# Varying a nanobody against a clostridial DNA helicase

The target is a DNA helicase from Clostridia, possibly just one of its domains.

Target sequence: MPKILRTDKFVEEFLHLDSKEKKQVIKTLQLLESNPRHPSLQVHRIKGTALWEAYANKDIRVIYEQTGDTLLLLVCGHHDLLKRY

Starting nanobody, numbered sequentially along the chain, as is the target: EVQLVESGGGLVEAGGSLRLSCVASGLTSSIFAMAWFRQVPGQEREFVSHIIPNLGRTYYADSVKGRFTISRDNAKNAMYLQMNELKPDDTAVYYCAASHGGDGDSDPPINPDFWGQGTQVTVSS

The predicted pose of the binder on its target:
Amino acid sequence: MPKILRTDKFVEEFLHLDSKEKKQVIKTLQLLESNPRHPSLQVHRIKGTALWEAYANKDIRVIYEQTGDTLLLLVCGHHDLLKRY
Amino acid sequence: EVQLVESGGGLVEAGGSLRLSCVASGLTSSIFAMAWFRQVPGQEREFVSHIIPNLGRTYYADSVKGRFTISRDNAKNAMYLQMNELKPDDTAVYYCAASHGGDGDSDPPINPDFWGQGTQVTVSS
């Protein structure tokens, strides 16, 4: 099972989500811990980076780095807003 | 599985102090907050304090602000409530709680998903 760490930035962005969005991200984190290969996560590398992206839903993403069996959660939020970074 | 075990309750005279401890096991990456609630028989559980451990951000009910301090030892997965200047009105069963995070739209801003068994605090006059 992967070890999951969260940056302060990730936690701050999570707290800004509405209640429904928070629940979706929570389920995504639970899946990343239990079955990181689960198809619903749709995990892929972000082109041109060393970062990975998992889906919470069609609009909400979780972005992380992976080092060995550790996932460092960097940010979460609406896909369009994350592209501006 | 998430388990929360409280300790440190007891009988104390008004004006005294107690320190409650909560040892947690099975905490997952989806747990964003920990809290203390209290309950007087015949009443609903009352929010006391919570902490967002990653940020060190704390919140207190007005009735305890300035007298109680919530803290956490992340290395031991432990949370504490230092209770000073205790009053008879603080008499209650105190519960440790954990939450997936701010899924409540009401005051308090936390809706716990997991609860401990409770520890009795009795403040005599």

All structures and binding effects described here come from computation, and none has been measured.

## 1. N54->P, G102->M, D105->M

This variant adds N54->P, G102->M and D105->M to the starting design and is predicted to bind far more weakly. It has no reliable placement on the target, so only the old contacts can guide us.

The binder's N54, in CDR2, hydrogen-bonds to target R6, including its backbone, and rests against target V11. In CDR3, G102 only grazes target S19 and K22, and D105 has no lasting contact. Proline cannot reproduce asparagine's side-chain hydrogen bonds and constrains the loop, which makes it a plausible cause, though either methionine could contribute. The starting design stays.

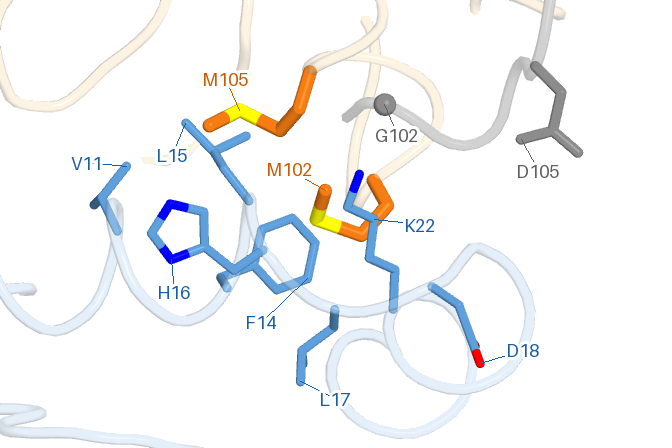
G102->M and D105->M are laid onto the earlier pose near target L15, D18 and K22, with old side chains gray, new ones orange and target residues blue. Throughout, dashed lines are the polar contacts of just the one model drawn; only those that persist from model to model count as bonds in the text.

## 2. G102->I

After G102->I alone, predicted affinity is on a par with the best design so far. Where glycine skimmed target S19 and K22, isoleucine packs against target L15. Two nonpolar side chains are a reasonable match, but an extra contact need not bring a net gain. The replacement is not kept.

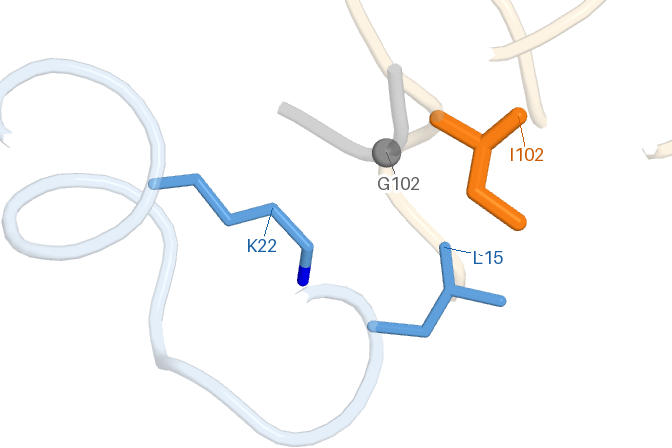
G102->I is shown with target L15 and K22.

## 3. S30->T

At a glance, S30->T in CDR1 seems neutral for predicted binding. Serine lightly touches target I26, L29 and Q30. Threonine, with its added methyl group, packs against I26 and L29, and the binder's F32 also reaches I26. This nonpolar patch apparently accepts a little more bulk without rewarding it, and S30 remains.

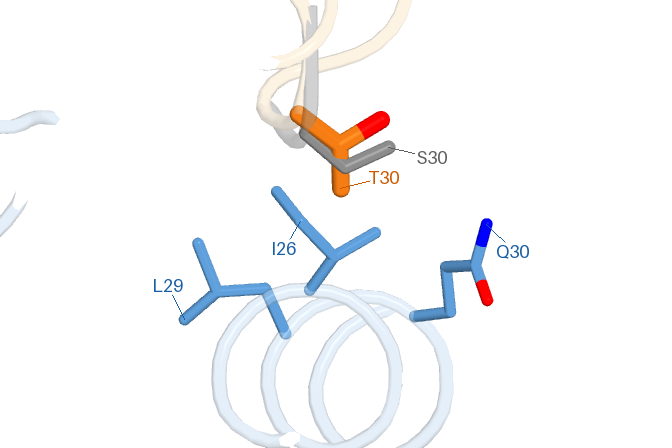
S30->T is shown beside target I26, L29 and Q30.

## 4. S30->G, F32->P, G102->L

If we introduce S30->G, F32->P and G102->L, we can expect much looser binding. No dependable pose emerges.

The binder's S30 and G102 have only glancing contacts to lose. F32, in CDR1, lies against target R6, F10, V11, F14 and L29, a largely hydrophobic surface well suited to an aromatic ring. Losing that ring is the likeliest explanation, although the combination does not isolate it. None of these replacements is kept.

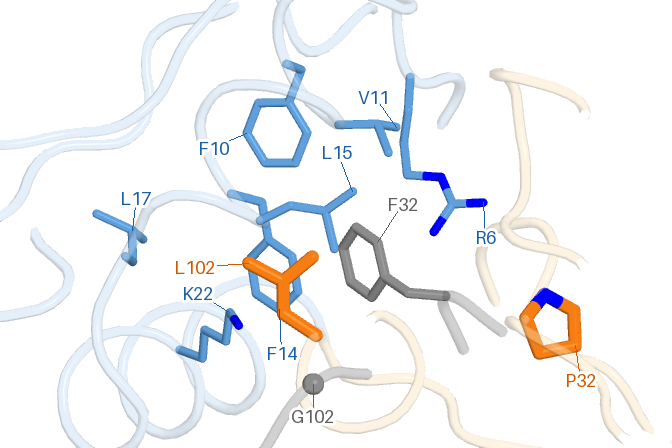
G102->L and F32->P are laid onto the earlier pose, with target residues including F10, V11, F14 and L15.

## 5. R57->H

Assuming the binder acquires R57->H in CDR2, the complex is predicted to be less stable. Arginine only brushes target E12 and L15, yet the histidine variant cannot be placed with confidence. Such light contacts do not explain the loss. One possibility is that arginine's long, positive side chain complements the acidic E12 in a way that the shorter, mostly neutral histidine cannot. R57 stays.

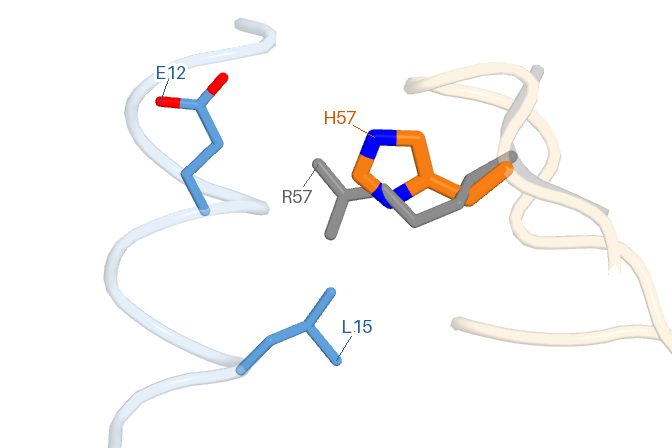
R57->H is shown with target E12 and L15.

## 6. S29->A, G101->F, D103->Y

The binder bearing S29->A, G101->F and D103->Y outperforms the best design so far in predicted binding.

In CDR1, A29 gives up serine's side-chain hydrogen bond to target E33, but keeps the packing on target I4 and the backbone hydrogen bonds to R6 and E33. In CDR3, G101 has no lasting contact, whereas F101 lies against target F14, K22, K23 and I26. Y103 loses aspartate's faint contact with target S19 and K23.

The phenylalanine probably drives the gain, since its ring can cover both hydrophobic residues and the carbon chains of lysines, but it is not tested alone. All three replacements carry forward.

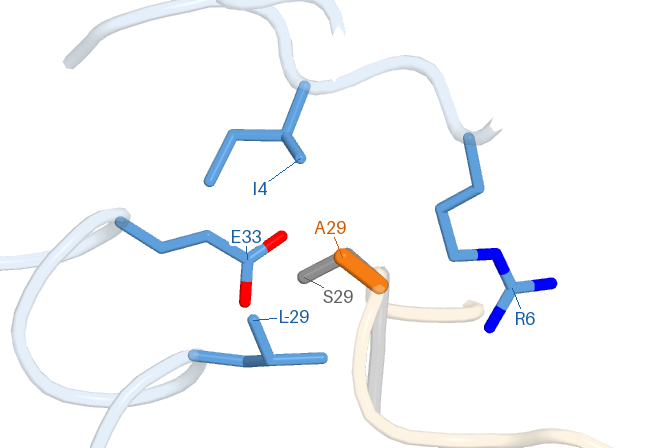
S29->A is shown with target I4, R6, L29 and E33.

## 7. H100->Y

The H100->Y variant, built from the new best design so far, is predicted to be the weaker binder. Both rings at this CDR3 position pack against target I26, and the binder's A29 even gains packing on target R6. The contacts therefore leave the loss unexplained, though the larger tyrosine may sit less comfortably in the loop. H100 is retained.

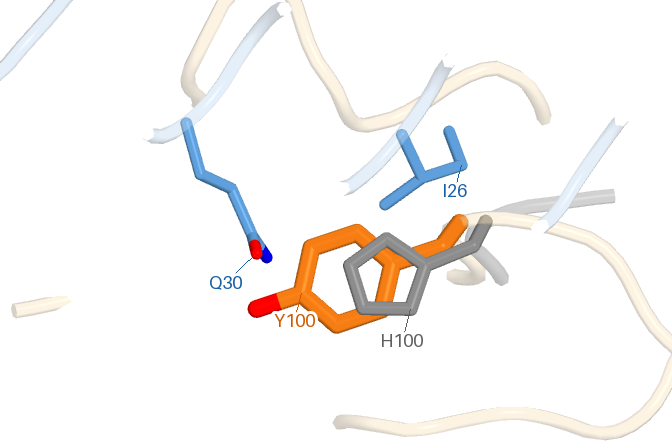
H100->Y is shown near target I26 and Q30.

## 8. N54->W, H100->F, F101->Y

After N54->W, H100->F and F101->Y, the binder is expected to lose a great deal of affinity. Its position on the target becomes uncertain.

Tryptophan puts a bulky ring where N54 hydrogen-bonds to target R6. Phenylalanine removes histidine's polar atoms beside target I26, and tyrosine adds a hydroxyl to the ring that covers target F14 and I26. Any of these could matter, although both large losses involving N54 are consistent with a need for a small polar residue there. The variant is set aside.

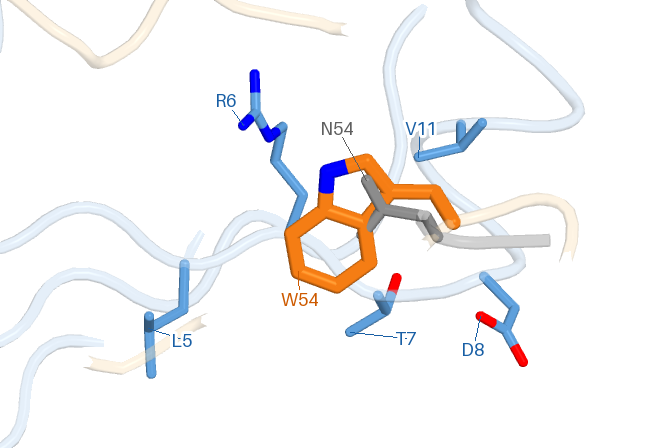
N54->W is shown with target R6, T7, D8 and V11.

## 9. T28->S, I31->V, I52->K

On a quick look, T28->S, I31->V and I52->K together seem to hurt predicted binding badly. There is no trustworthy pose to inspect.

In CDR1, T28 grazes target E33, and I31 bonds to target R6 through its backbone, which valine could in principle also do. In CDR2, I52 lightly touches target V11 and L15. Putting a charged lysine beside those nonpolar residues is the most suspect change, but its effect cannot be separated from the others. Nothing carries forward.

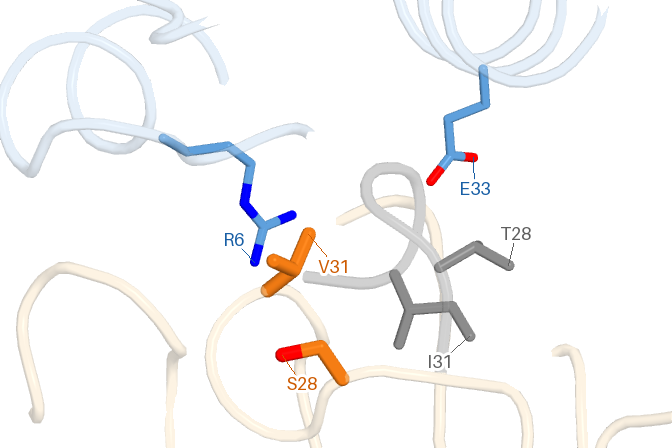
I31->V and T28->S are laid onto the earlier pose beside target R6 and E33.

## 10. A29->S, L55->I, F101->G

If we introduce A29->S, L55->I and F101->G, the prediction is for far looser binding.

S29 regains its side-chain hydrogen bond to target E33. In CDR2, L55 packs against target D8, V11 and E12, whereas isoleucine, which branches closer to the backbone, misses V11. G101 merely brushes target I26, giving up the ring's broad contact with F14, K22, K23 and I26.

The restored hydrogen bond evidently cannot offset the other changes. This supports a role for F101, although I55 may share responsibility. The best design so far is unchanged.

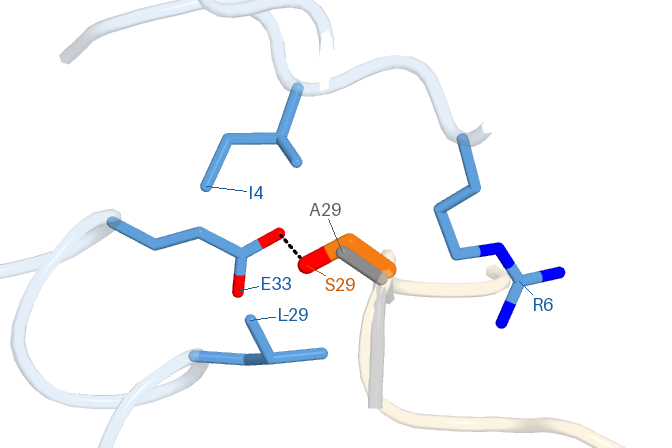
A29->S is shown with target I4, R6, L29 and E33.

## 11. L55->H

With L55->H in place, the modelled complex is less stable. Histidine keeps leucine's packing on target D8, V11 and E12 and adds hydrogen bonds to E12 and the backbone of D8. The binder's N54 also gains packing on target R6.

A richer set of contacts thus accompanies a poorer prediction. Polar groups must shed water to pair up, so the new bonds may not repay that cost, and leucine may fit V11 better. L55 stays.

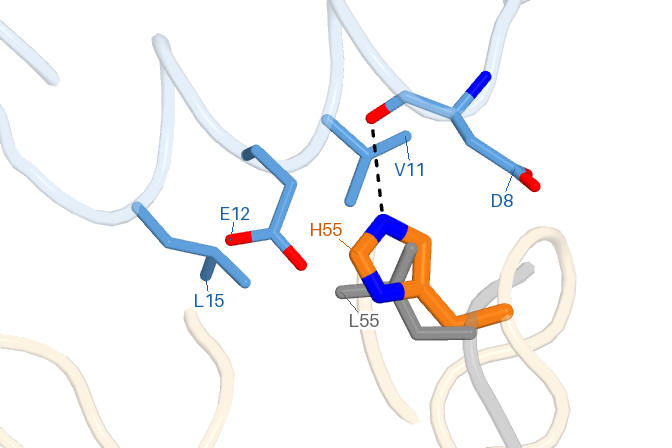
L55->H is shown with target D8, V11, E12 and L15.

## 12. S30->H, L55->K, H100->I

The binder bearing S30->H, L55->K and H100->I falls far short of the best design so far in predicted binding. It finds no well-defined pose.

The binder's S30 and H100 both pack against target I26 at this stage, so that patch faces two changes of shape at once. Lysine at 55 might suit the acidic target D8 and E12, but it also brings charge close to V11. Responsibility cannot be assigned, and the variant is dropped.

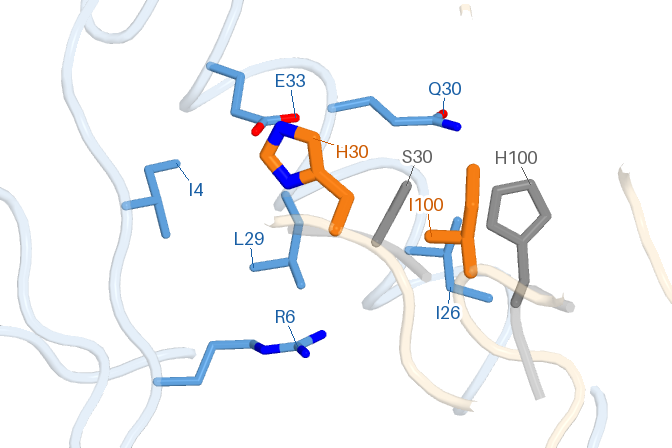
S30->H and H100->I are laid onto the earlier pose near target I26, L29 and Q30.

## 13. I31->V, F32->L, F101->Y

This variant adds I31->V, F32->L and F101->Y to the best design so far and is predicted to be a much weaker binder. Its placement is again unreliable.

The binder's I31 contacts target R6 through the backbone, while F32 and F101 both lie against target F14. Leucine keeps position 32 hydrophobic but lacks the broad, flat ring, and tyrosine makes position 101 more polar. Disturbed packing around F14 is a reasonable inference, though valine is not cleared. None is adopted.

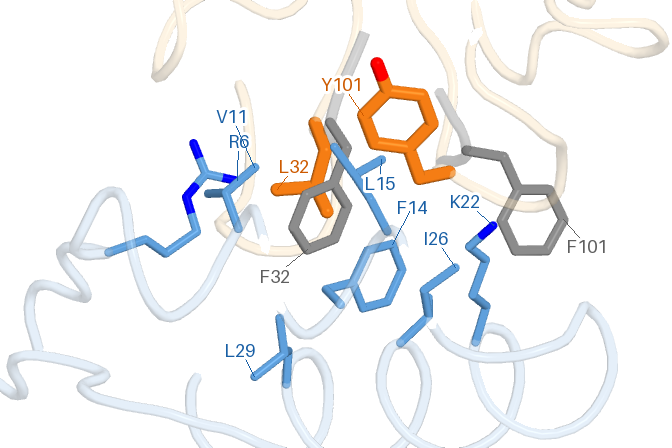
F32->L and F101->Y are shown with target V11, F14, K22, I26 and L29.

## 14. I31->F, F32->N, F101->Y

After I31->F, F32->N and F101->Y, predicted affinity drops sharply. No convincing complex is modelled.

Phenylalanine adds bulk where the binder's backbone bonds to target R6, and asparagine offers a small polar group to the hydrophobic surface of target F10, V11, F14 and L29. Every variant lacking F32 has fared very poorly, as has every one carrying Y101, but always alongside other replacements. The best design so far stands.

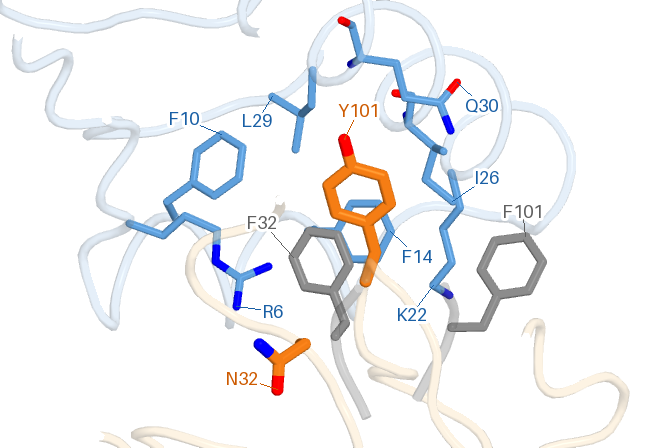
F101->Y and F32->N are laid onto the earlier pose near target F10, F14, I26 and L29.

## 15. P53->L

At first sight, P53->L in CDR2 seems to help predicted binding. Proline has no lasting target contact, and leucine only grazes target R6 and V11, which hardly accounts for the gain. Removing proline's backbone constraint may let the neighbouring N54 and L55 of the binder settle better. This replacement carries forward.

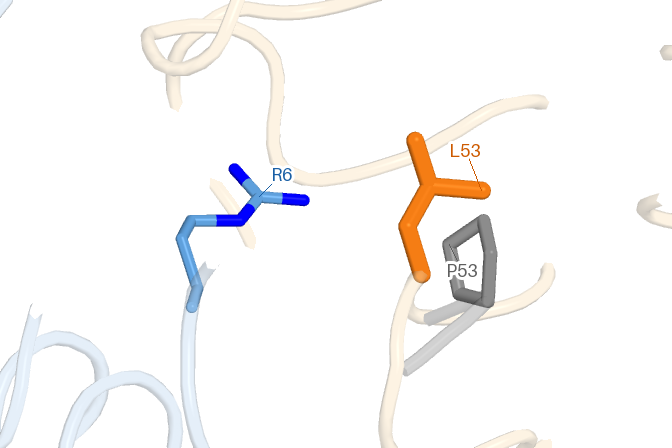
P53->L is shown beside target R6.

## 16. Y103->D

If we introduce Y103->D, restoring the original residue, predicted binding holds steady. Tyrosine has no persistent contact, while aspartate forms a salt bridge with target K23. Meanwhile the binder's F101 gains packing on target L15 and loses it on K23 and I26.

These changes may cancel, or the salt bridge may be worth little. The result also suggests that Y103 contributed little in variant 6. The replacement is not adopted here.

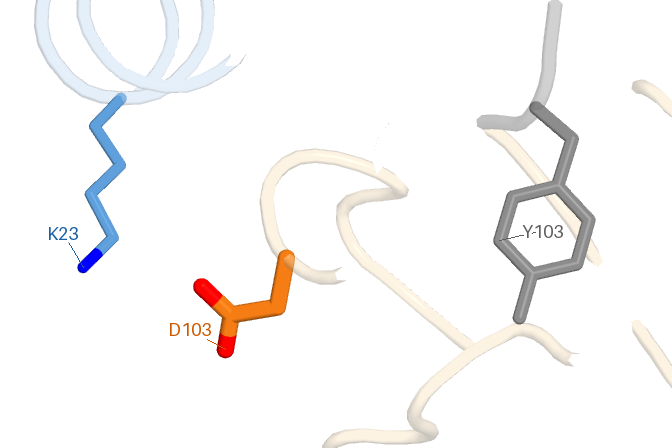
Y103->D is shown with target K23, with the old binder laid onto the new pose.

## 17. A33->V, G102->I, Y103->D

Assuming the binder acquires A33->V, G102->I and Y103->D, the complex is expected to be more stable.

Position 33, in CDR1, has no lasting target contact with either side chain. G102 only skims target L15 and K22, whereas I102 makes a backbone hydrogen bond to K22. D103, unlike the uninvolved tyrosine, hydrogen-bonds to target S19 and, through its backbone, to K22. The binder's F101 also gains packing on S19.

I102 and D103 were each neutral alone in earlier designs. Together they may shape CDR3 to meet the target, or V33 may support the loops from within, and this variant cannot distinguish the two. All three are kept.

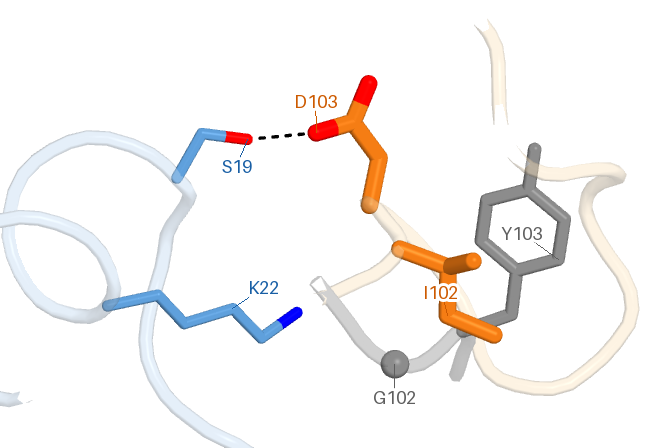
Y103->D and G102->I are shown with target S19 and K22, with the old binder laid onto the new pose.

## The best design and what this target wants

Variant 17 is the best overall, with a confidently modelled interface and far better predicted binding than the start. Its net replacements are S29->A, A33->V, P53->L, G101->F and G102->I.

Final sequence: EVQLVESGGGLVEAGGSLRLSCVASGLTASIFVMAWFRQVPGQEREFVSHIILNLGRTYYADSVKGRFTISRDNAKNAMYLQMNELKPDDTAVYYCAASHFIDGDSDPPINPDFWGQGTQVTVSS

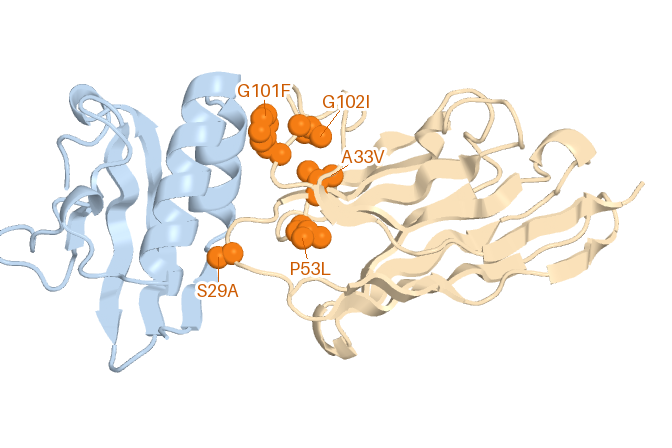
The whole final complex shows the target in pale blue and the binder in pale orange, with side chains that differ from the start as orange spheres.

The predictions favor phenylalanine at binder positions 32 and 101. F32 covers target F10, V11, F14, I26 and L29, while F101 meets F14, S19, K22 and K23. Beside target I26, they favor histidine at binder position 100 and a small serine or threonine at 30.

Target R6 is the polar anchor, held by the backbones of binder A29 and I31 and by the compact amide of N54. Nearby, the predictions favor leucine at binder positions 53 and 55 and arginine at 57, which forms a salt bridge with target E12 in the final model. At target S19 and K22, they favor hydrogen bonds from binder I102 and D103, a pairing that improved the design in combination with V33.

The clearest things to avoid are the binder replacements L55->H, R57->H and H100->Y, each predicted to weaken binding on its own. Replacing F32, I31, N54 or F101, or putting lysine at 52, also looks risky, though that evidence comes only from combined changes. Extra contacts alone are a poor guide, since several variants gain them with no predicted benefit.